A tryptophan set in a β-strand, with a second tryptophan and a tyrosine on other strands of the site, is the landmark of this target, a GFA family protein from Myxococcia. The binder is a helical miniprotein of 78 residues. All structures here are computed, and each edit's effect is inferred from prediction rather than measured.

Target: MHKGSCLCGAVTFETKQDPEYISNCHCNMCQKHHGAAYASHAVLRSEDFSYTSGAEEVSSYNSSGTVIRTFCRHCGSSIEWKDPQNHPQWLSIAVALFDTTFKAEIPKEFHTEHKAWWMQNH

Starting binder: NILDRIKELIKSKNYEEVVKIIEENIDDPKTVKEISEFAMKELPKLIDESDDEAAIAAAIEVMRKIEILSFLAAMHNQ

Backbone model:
Amino acid sequence: MHKGSCLCGAVTFETKQDPEYISNCHCNMCQKHHGAAYASHAVLRSEDFSYTSGAEEVSSYNSSGTVIRTFCRHCGSSIEWKDPQNHPQWLSIAVALFDTTFKAEIPKEFHTEHKAWWMQNH
Amino acid sequence: NILDRIKELIKSKNYEEVVKIIEENIDDPKTVKEISEFAMKELPKLIDESDDEAAIAAAIEVMRKIEILSFLAAMHNQ
């Protein structure tokens, strides 16, 4: 059992299992959604994730086609990436929102060719 | 043809190489979708044909890995 929350604490969640996978995505969309050099994604089975409070404070943005990105409407914390139509069994949660630590495989790096210009020497 | 190669690897149960090919193409969601749809069609046939419990478990495990990689390819390109 793992737990997490948005910056302001209005939204809380739990997961029944450790994330299956952690990845770091350097693409432009992830940079914009997270306001960061890259997004760290915790990939989970949808059935293992539940909001425990403040689900009504979660806003959705349809970023392309069937993709939904969610965030807290109060503090702006990026929460989910999901595509229920094409991948109903999986979702992604921003790793940084977890308040408990968990064991996961070493993150895979995605789109490092789009790495933020201020990170190029790393 | 890449699907012909995947088919041969599945037949020989070289699942590590199937995963490697998908990972090498992870930034091309169209190719990953094509490979994963093909593999998810072929792997259940092996499960249905097998009495070997270890072979069945290996096929199920690689199917799970392919599902995750397919989701990752989609997530990182949309």

The binder's fourth helix initially lies against these strands, with Phe71 and Met75 touching the target's Trp81. Each variant edits the binder and is compared with the parent sequence, the best design up to that point.

## Variant 1: positions 67 and 74

With Glu67→Arg and Ala74→Ile, the binder's predicted hold on the target loosens. The original residues only graze the target, Glu67 at Gln89 and Trp90, Ala74 at Trp81 and His87. The variant has no reliable pose, so neither the charge reversal nor the added bulk can be singled out. Both edits are dropped.

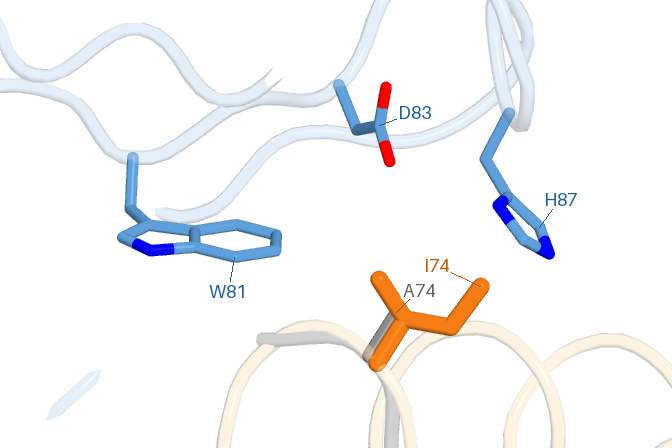
Ala74→Ile near the target's Trp81, Asp83 and His87, with the old side chain gray, the new one orange and target residues blue. These views use one predicted model apiece and draw its polar contacts as dashes; the description keeps to bonds found in a majority of the models.

## Variant 2: positions 27 and 75

Provided Asp27→Pro and Met75→Leu come together, modelled binding stays about level. Proline removes a loop charge close to the target's like-charged Glu113. Leucine keeps methionine's contacts with the target's His41 and Trp81 but loses Ser92, suggesting that a shorter aliphatic chain can serve here. The parent sequence stands.

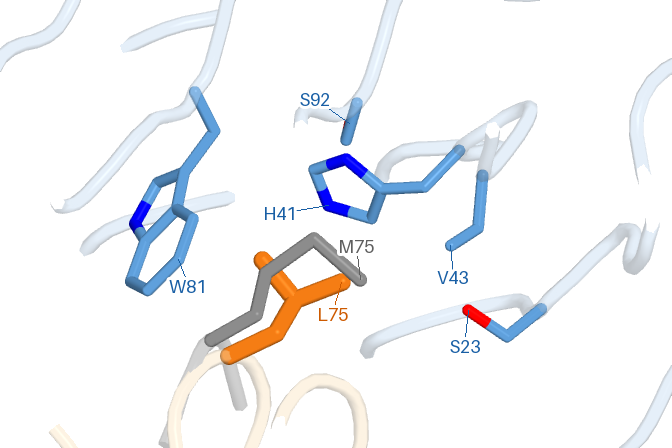
Met75→Leu beside the target's His41, Trp81 and Ser92.

## Variant 3: positions 71 and 76

The variant with Phe71→Thr and His76→Glu is predicted to be less able to bind. Phe71 had filled a pocket formed by the target's Val43, Trp81, His87, Trp90, Leu91 and Ser92, while His76 hydrogen-bonded to its Ser23 and lay against Cys25 and Phe110. No dependable pose emerges. Both edits plausibly sacrifice packing, and neither is kept.

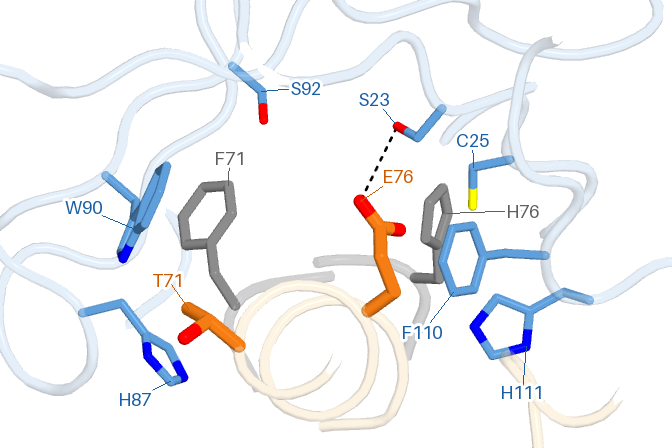
Phe71→Thr and His76→Glu, with the target's Ser23, Cys25, His87, Trp90 and Phe110.

## Variant 4: positions 68 and 76

Modelling Ile68→Ala and His76→Leu suggests better binding. Alanine still touches the target's Glu20, Tyr21 and Trp90, so isoleucine's bulk appears unnecessary. Leucine gives up the hydrogen bond to the target's Ser23 but keeps Cys25 and Phe110, suitable partners for a nonpolar chain. The binder's Glu67 also gains a salt bridge to the target's Arg45, and Leu69 meets its Tyr21. The pair shares the credit and enters the parent sequence.

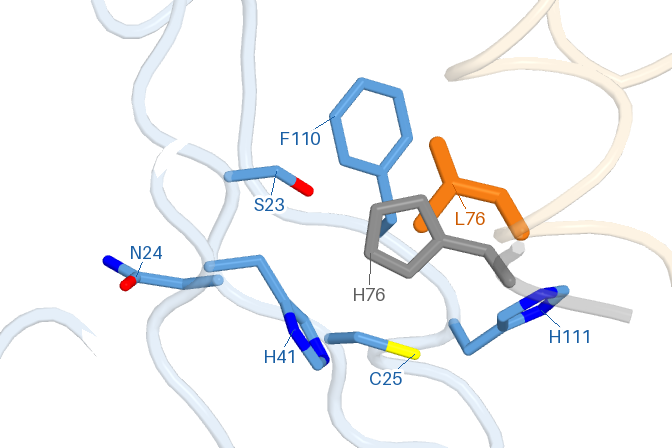
His76→Leu among the target's Ser23, Cys25, Phe110 and His111.

## Variant 5: positions 64 and 65

Arg64→Tyr with Lys65→Ala leaves a weaker binder in the prediction. Arg64 had formed salt bridges with the target's Glu20 and Asp48 and leaned on Arg45 and Trp90. Tyrosine retains only Arg45, and the bridge from the binder's Glu67 disappears too. Position 65 hardly touches the target either way, making the lost ion pairs the likelier cause. The edits are discarded.

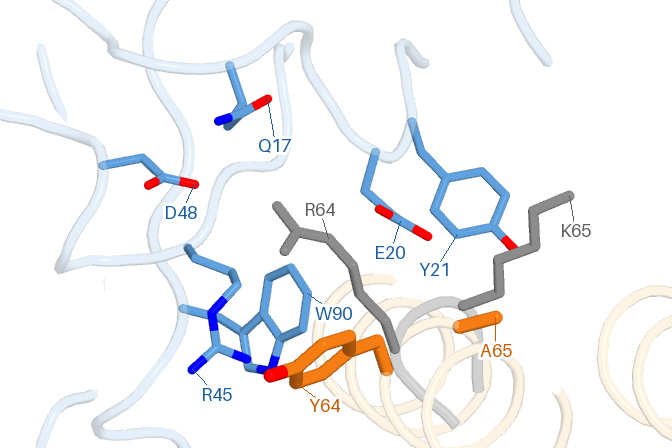
Arg64→Tyr and Lys65→Ala near the target's Glu20, Arg45, Asp48 and Trp90.

## Variant 6: positions 19 and 29

For the Val19→Ile and Pro29→Leu variant, computed affinity holds roughly steady. Either side chain at 19, in the second helix, just brushes the target's Tyr21, and position 29, in the third, makes no lasting contact. The parent sequence is retained.

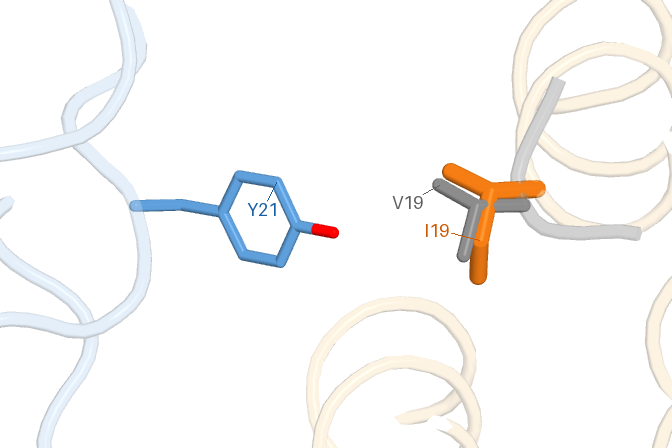
Val19→Ile beside the target's Tyr21.

## Variant 7: positions 26 and 75

With Ile26→Arg and Met75→Trp, the modelled grip slackens. Arginine keeps the loop's contact with the target's Phe110 and adds a hydrogen bond to the Glu109 backbone. Tryptophan extends beyond the target's His41 and Trp81 to Cys25 and Cys30, while the binder's Gln78 stops packing against Trp81. Crowding is possible, but these mostly added contacts do not explain the decline. Neither edit is adopted.

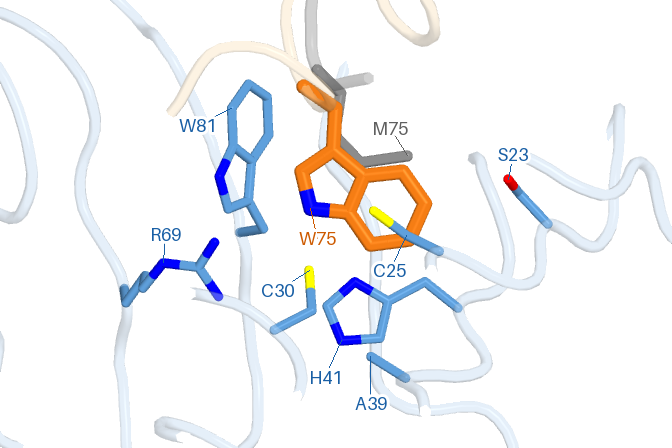
Met75→Trp among the target's Cys25, Cys30, His41 and Trp81.

## Variant 8: positions 67 and 76

As long as Glu67→Gly and Leu76→Arg are paired, the hold is expected to stay much the same. Glycine forfeits the salt bridge to the target's Arg45, and arginine leaves its Cys25 and Phe110 to lie against His111. New hydrogen bonds from the backbone of the binder's Gln78 to the target's Arg69 and Trp81 may compensate. The parent sequence remains.

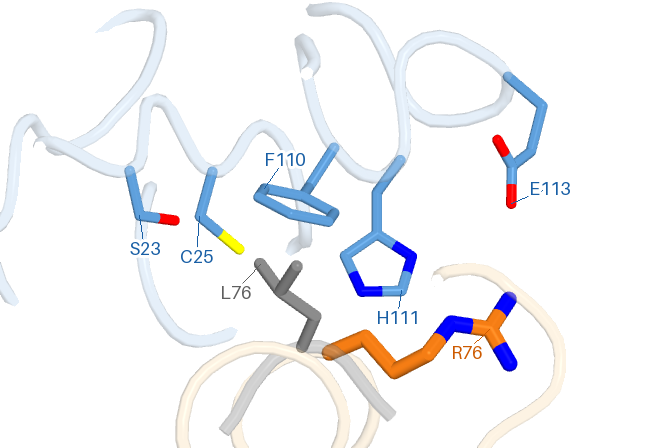
Leu76→Arg near the target's Cys25, Phe110 and His111.

## Variant 9: positions 59 and 72

The variant carrying Ala59→Glu and Leu72→Ile is predicted to bind better. Position 59 has no steady partner before or after. Leu72 rested only on the target's Phe110, whereas isoleucine also reaches Tyr21, Ser23 and Val43. Its branch near the backbone seems to fit the strand surface more closely, although the edit is not tested alone. Both are carried forward.

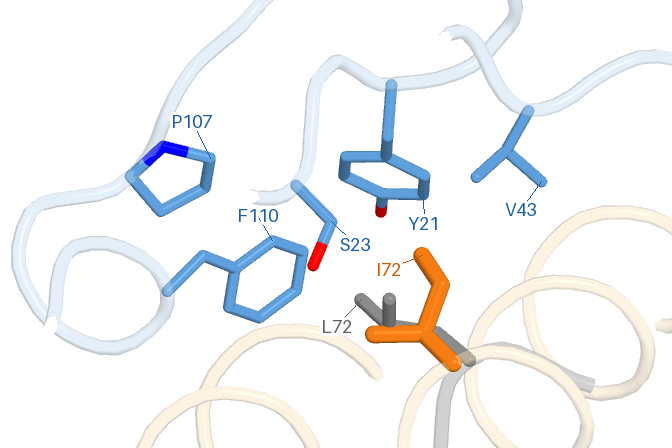
Leu72→Ile against the target's Tyr21, Ser23, Val43 and Phe110.

## Variant 10: positions 64 and 71

Calculations on Arg64→Asp and Phe71→Val suggest poorer binding. Aspartate trades a salt bridge with the target's Glu20 for one with Arg45 and loses Trp90. Valine still meets the target's Val43, His87 and Trp90, but no longer Trp81, Leu91 or Ser92, probably leaving the pocket underfilled. The pair is set aside.

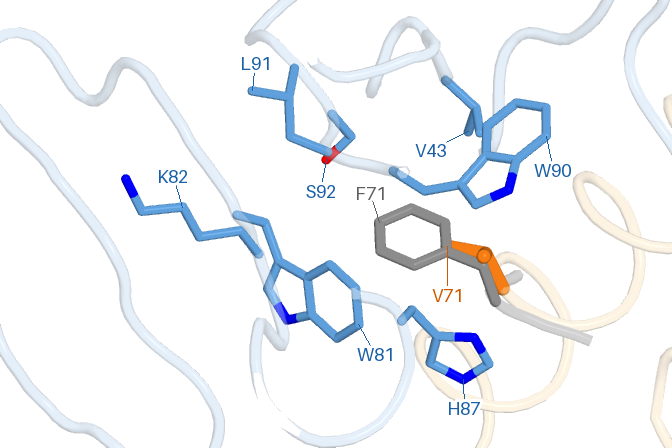
Phe71→Val among the target's Val43, Trp81, His87, Trp90, Leu91 and Ser92.

## Variant 11: positions 12 and 27

Ser12→Gln and Asp27→Leu leave a binder of about equal predicted strength. Position 12, in the first helix, stays out of contact. Leucine gives the unengaged loop position contacts with the target's Phe110 and His111, but the binder's Gln78 loses the target's Cys27 and Arg69, perhaps offsetting that gain. Neither edit is retained.

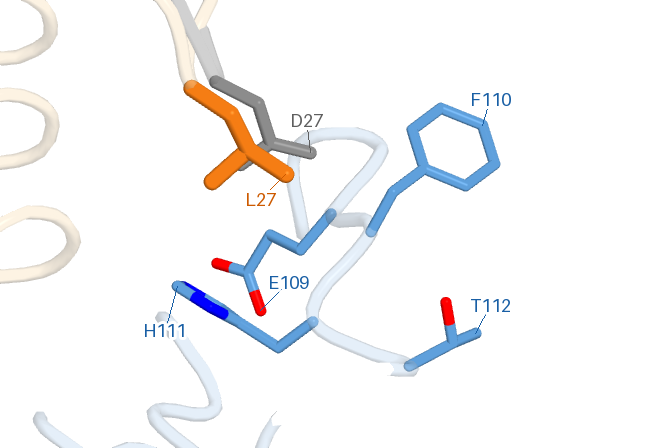
Asp27→Leu beside the target's Phe110 and His111.

## Variant 12: positions 71 and 76

For the Phe71→Asn and Leu76→Asn variant, predicted affinity falls sharply. Small polar amides replace the ring in the target's Trp81 pocket and the leucine against its Cys25, and the binder cannot be placed with confidence. Amides are costly to bury without hydrogen-bond partners, which may account for the loss. Both edits are rejected.

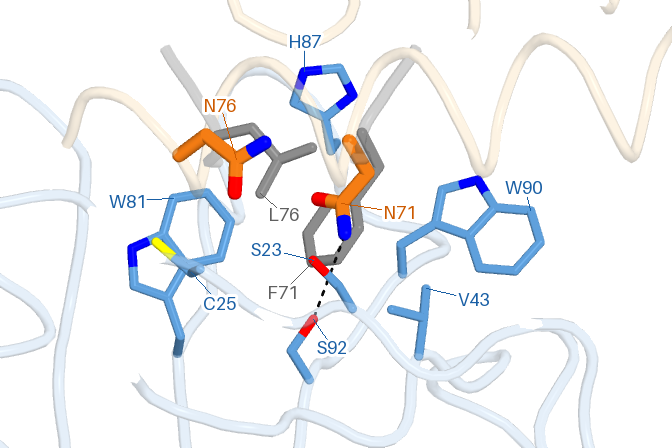
Phe71→Asn and Leu76→Asn, with the target's Cys25, Val43, Trp81 and Trp90.

## Variant 13: positions 23 and 55

With Glu23→Ala and Ala55→Glu, the computed hold tightens. The binder's Glu23, in the second helix, sat near the target's Glu105, and alanine removes that like-charge pairing while only skimming Pro107. The binder's Ile26 and Asp27 now engage the target's Lys108, the latter through a salt bridge, and Leu69 reaches its Pro107. Since position 55 makes no steady contact, relief of repulsion is the likelier explanation. Both edits join the parent sequence.

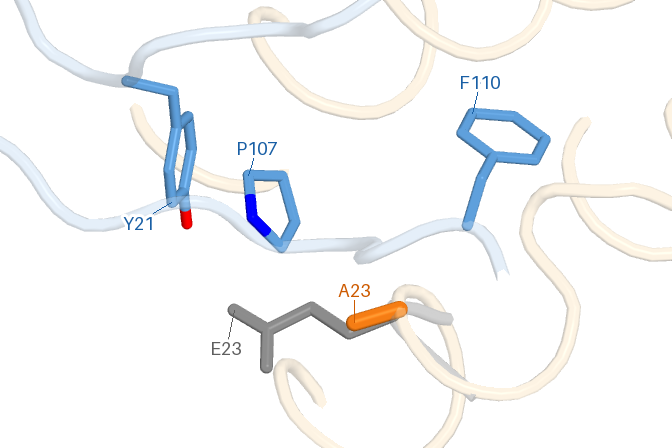
Glu23→Ala near the target's Tyr21, Pro107 and Phe110.

## Variant 14: positions 65 and 72

When Lys65→Arg and Ile72→Ser are present, the hold is expected to loosen greatly. Arginine, like lysine, scarcely touches the target's Glu20 and Tyr21. Serine replaces isoleucine's packing on the target's Tyr21, Ser23 and Val43 with a hydrogen bond to Ser23, apparently a poor exchange for nonpolar coverage. The parent sequence is kept.

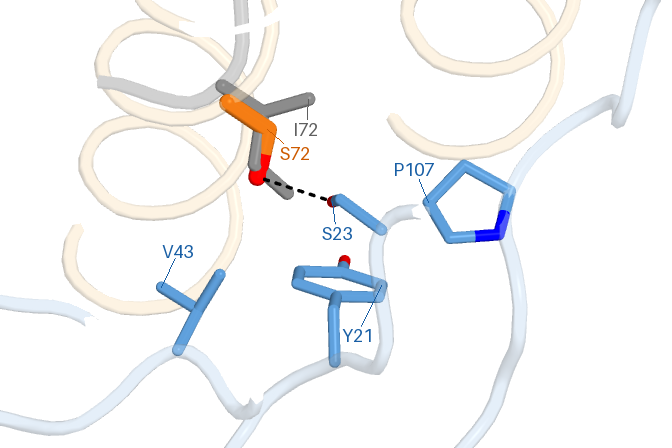
Ile72→Ser facing the target's Tyr21, Ser23 and Val43.

## Variant 15: positions 70 and 71

The Ser70→Glu and Phe71→Trp variant is predicted to be far less able to bind. Glutamate loses serine's faint contact with the target's His87. Tryptophan keeps the pocket contacts except Ser92, but the binder's Ile72 parts from the target's Ser23, and Met75 from its His41. The larger ring may prop the helix away, though the glutamate could contribute. Neither goes forward.

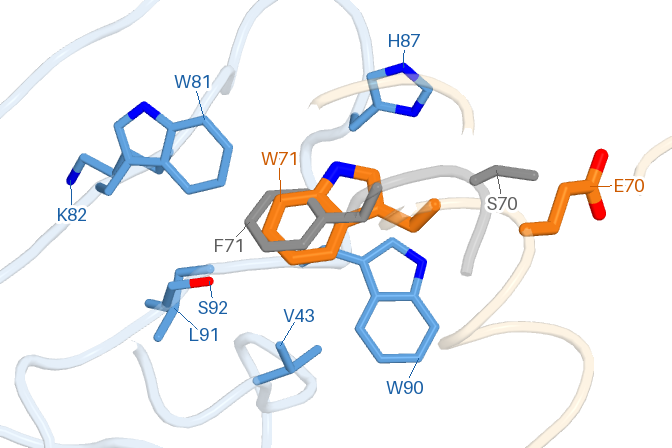
Phe71→Trp and Ser70→Glu, with the target's Trp81, His87, Trp90 and Ser92.

## Variant 16: positions 3 and 70

Modelling Leu3→Lys and Ser70→Ala suggests essentially unchanged binding. Position 3, in the first helix, has no steady target contact, and alanine at 70 grazes the target's His87 as serine did, so the hydroxyl seems dispensable. The parent sequence stays.

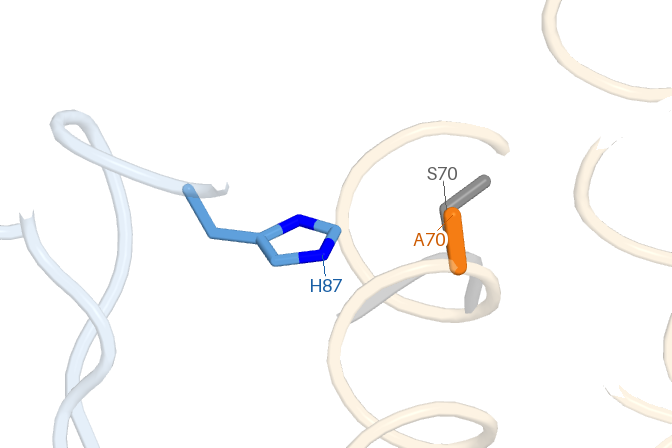
Ser70→Ala beside the target's His87.

## Variant 17: positions 71 and 78

Phe71→Met with Gln78→Phe yields a binder predicted to be weaker. Methionine reaches all of the target's pocket except Ser92, but lacks a flat ring to set against its aromatic walls. The terminal Gln78 had hydrogen-bonded to the target's Arg69 and Trp81 and touched Cys27 and Met29, whereas phenylalanine meets only Val67. Either change could be responsible, and both are dropped.

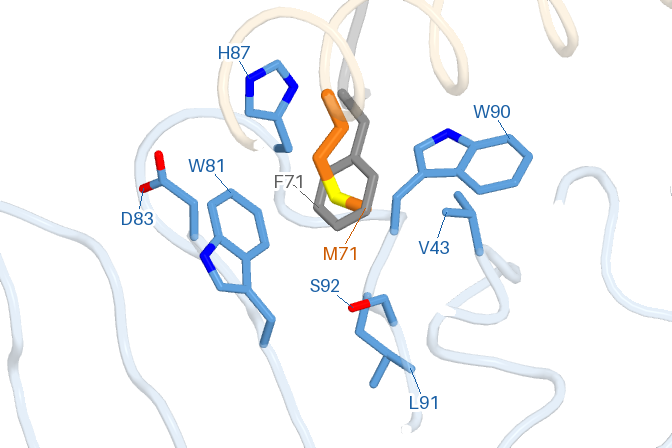
Phe71→Met among the target's Val43, Trp81, His87, Trp90 and Ser92.

## The resulting design

The best design is variant 13, which combines Glu23→Ala, Ala55→Glu, Ala59→Glu, Ile68→Ala, Leu72→Ile and His76→Leu. It has a confidently modelled interface and is predicted to bind far better than the starting binder.

Final binder: NILDRIKELIKSKNYEEVVKIIAENIDDPKTVKEISEFAMKELPKLIDESDDEAEIAAEIEVMRKIEALSFIAAMLNQ

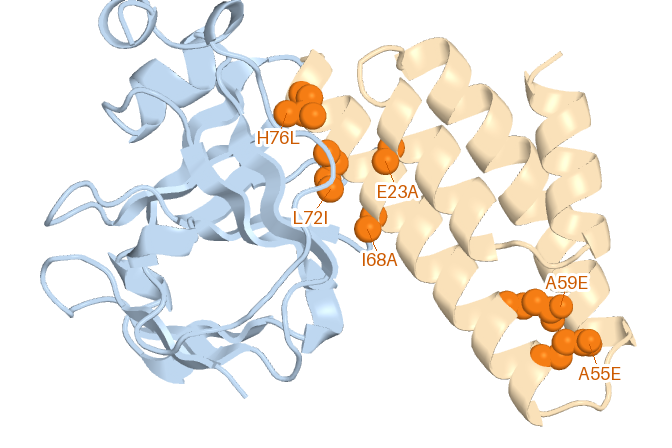
The final complex, with the target pale blue, the binder pale orange and side chains that differ from the start shown as orange spheres.

## What the target asks of a binder

The predictions favor a largely nonpolar face on the fourth helix, with phenylalanine at 71 in the pocket lined by the target's Trp81 and Trp90. Every variant replacing it, whether with a smaller, polar, flexible or larger residue, fares worse, although each carries a second edit. Around it, the favored binder residues are isoleucine at 72 over the target's Tyr21 and Val43, a small alanine at 68, methionine or leucine at 75, and leucine at 76, where arginine is tolerated in one pairing.

At the edges, the models favor binder Arg64 near the target's Glu20, and Gln78 hydrogen-bonding to its Arg69 and Trp81. The salt bridge from binder Glu67 appears more negotiable. Again judging from paired edits, the choices to avoid are a small polar residue at 72, tryptophan at 71 or 75, and an acid at binder position 23 near the target's Glu105.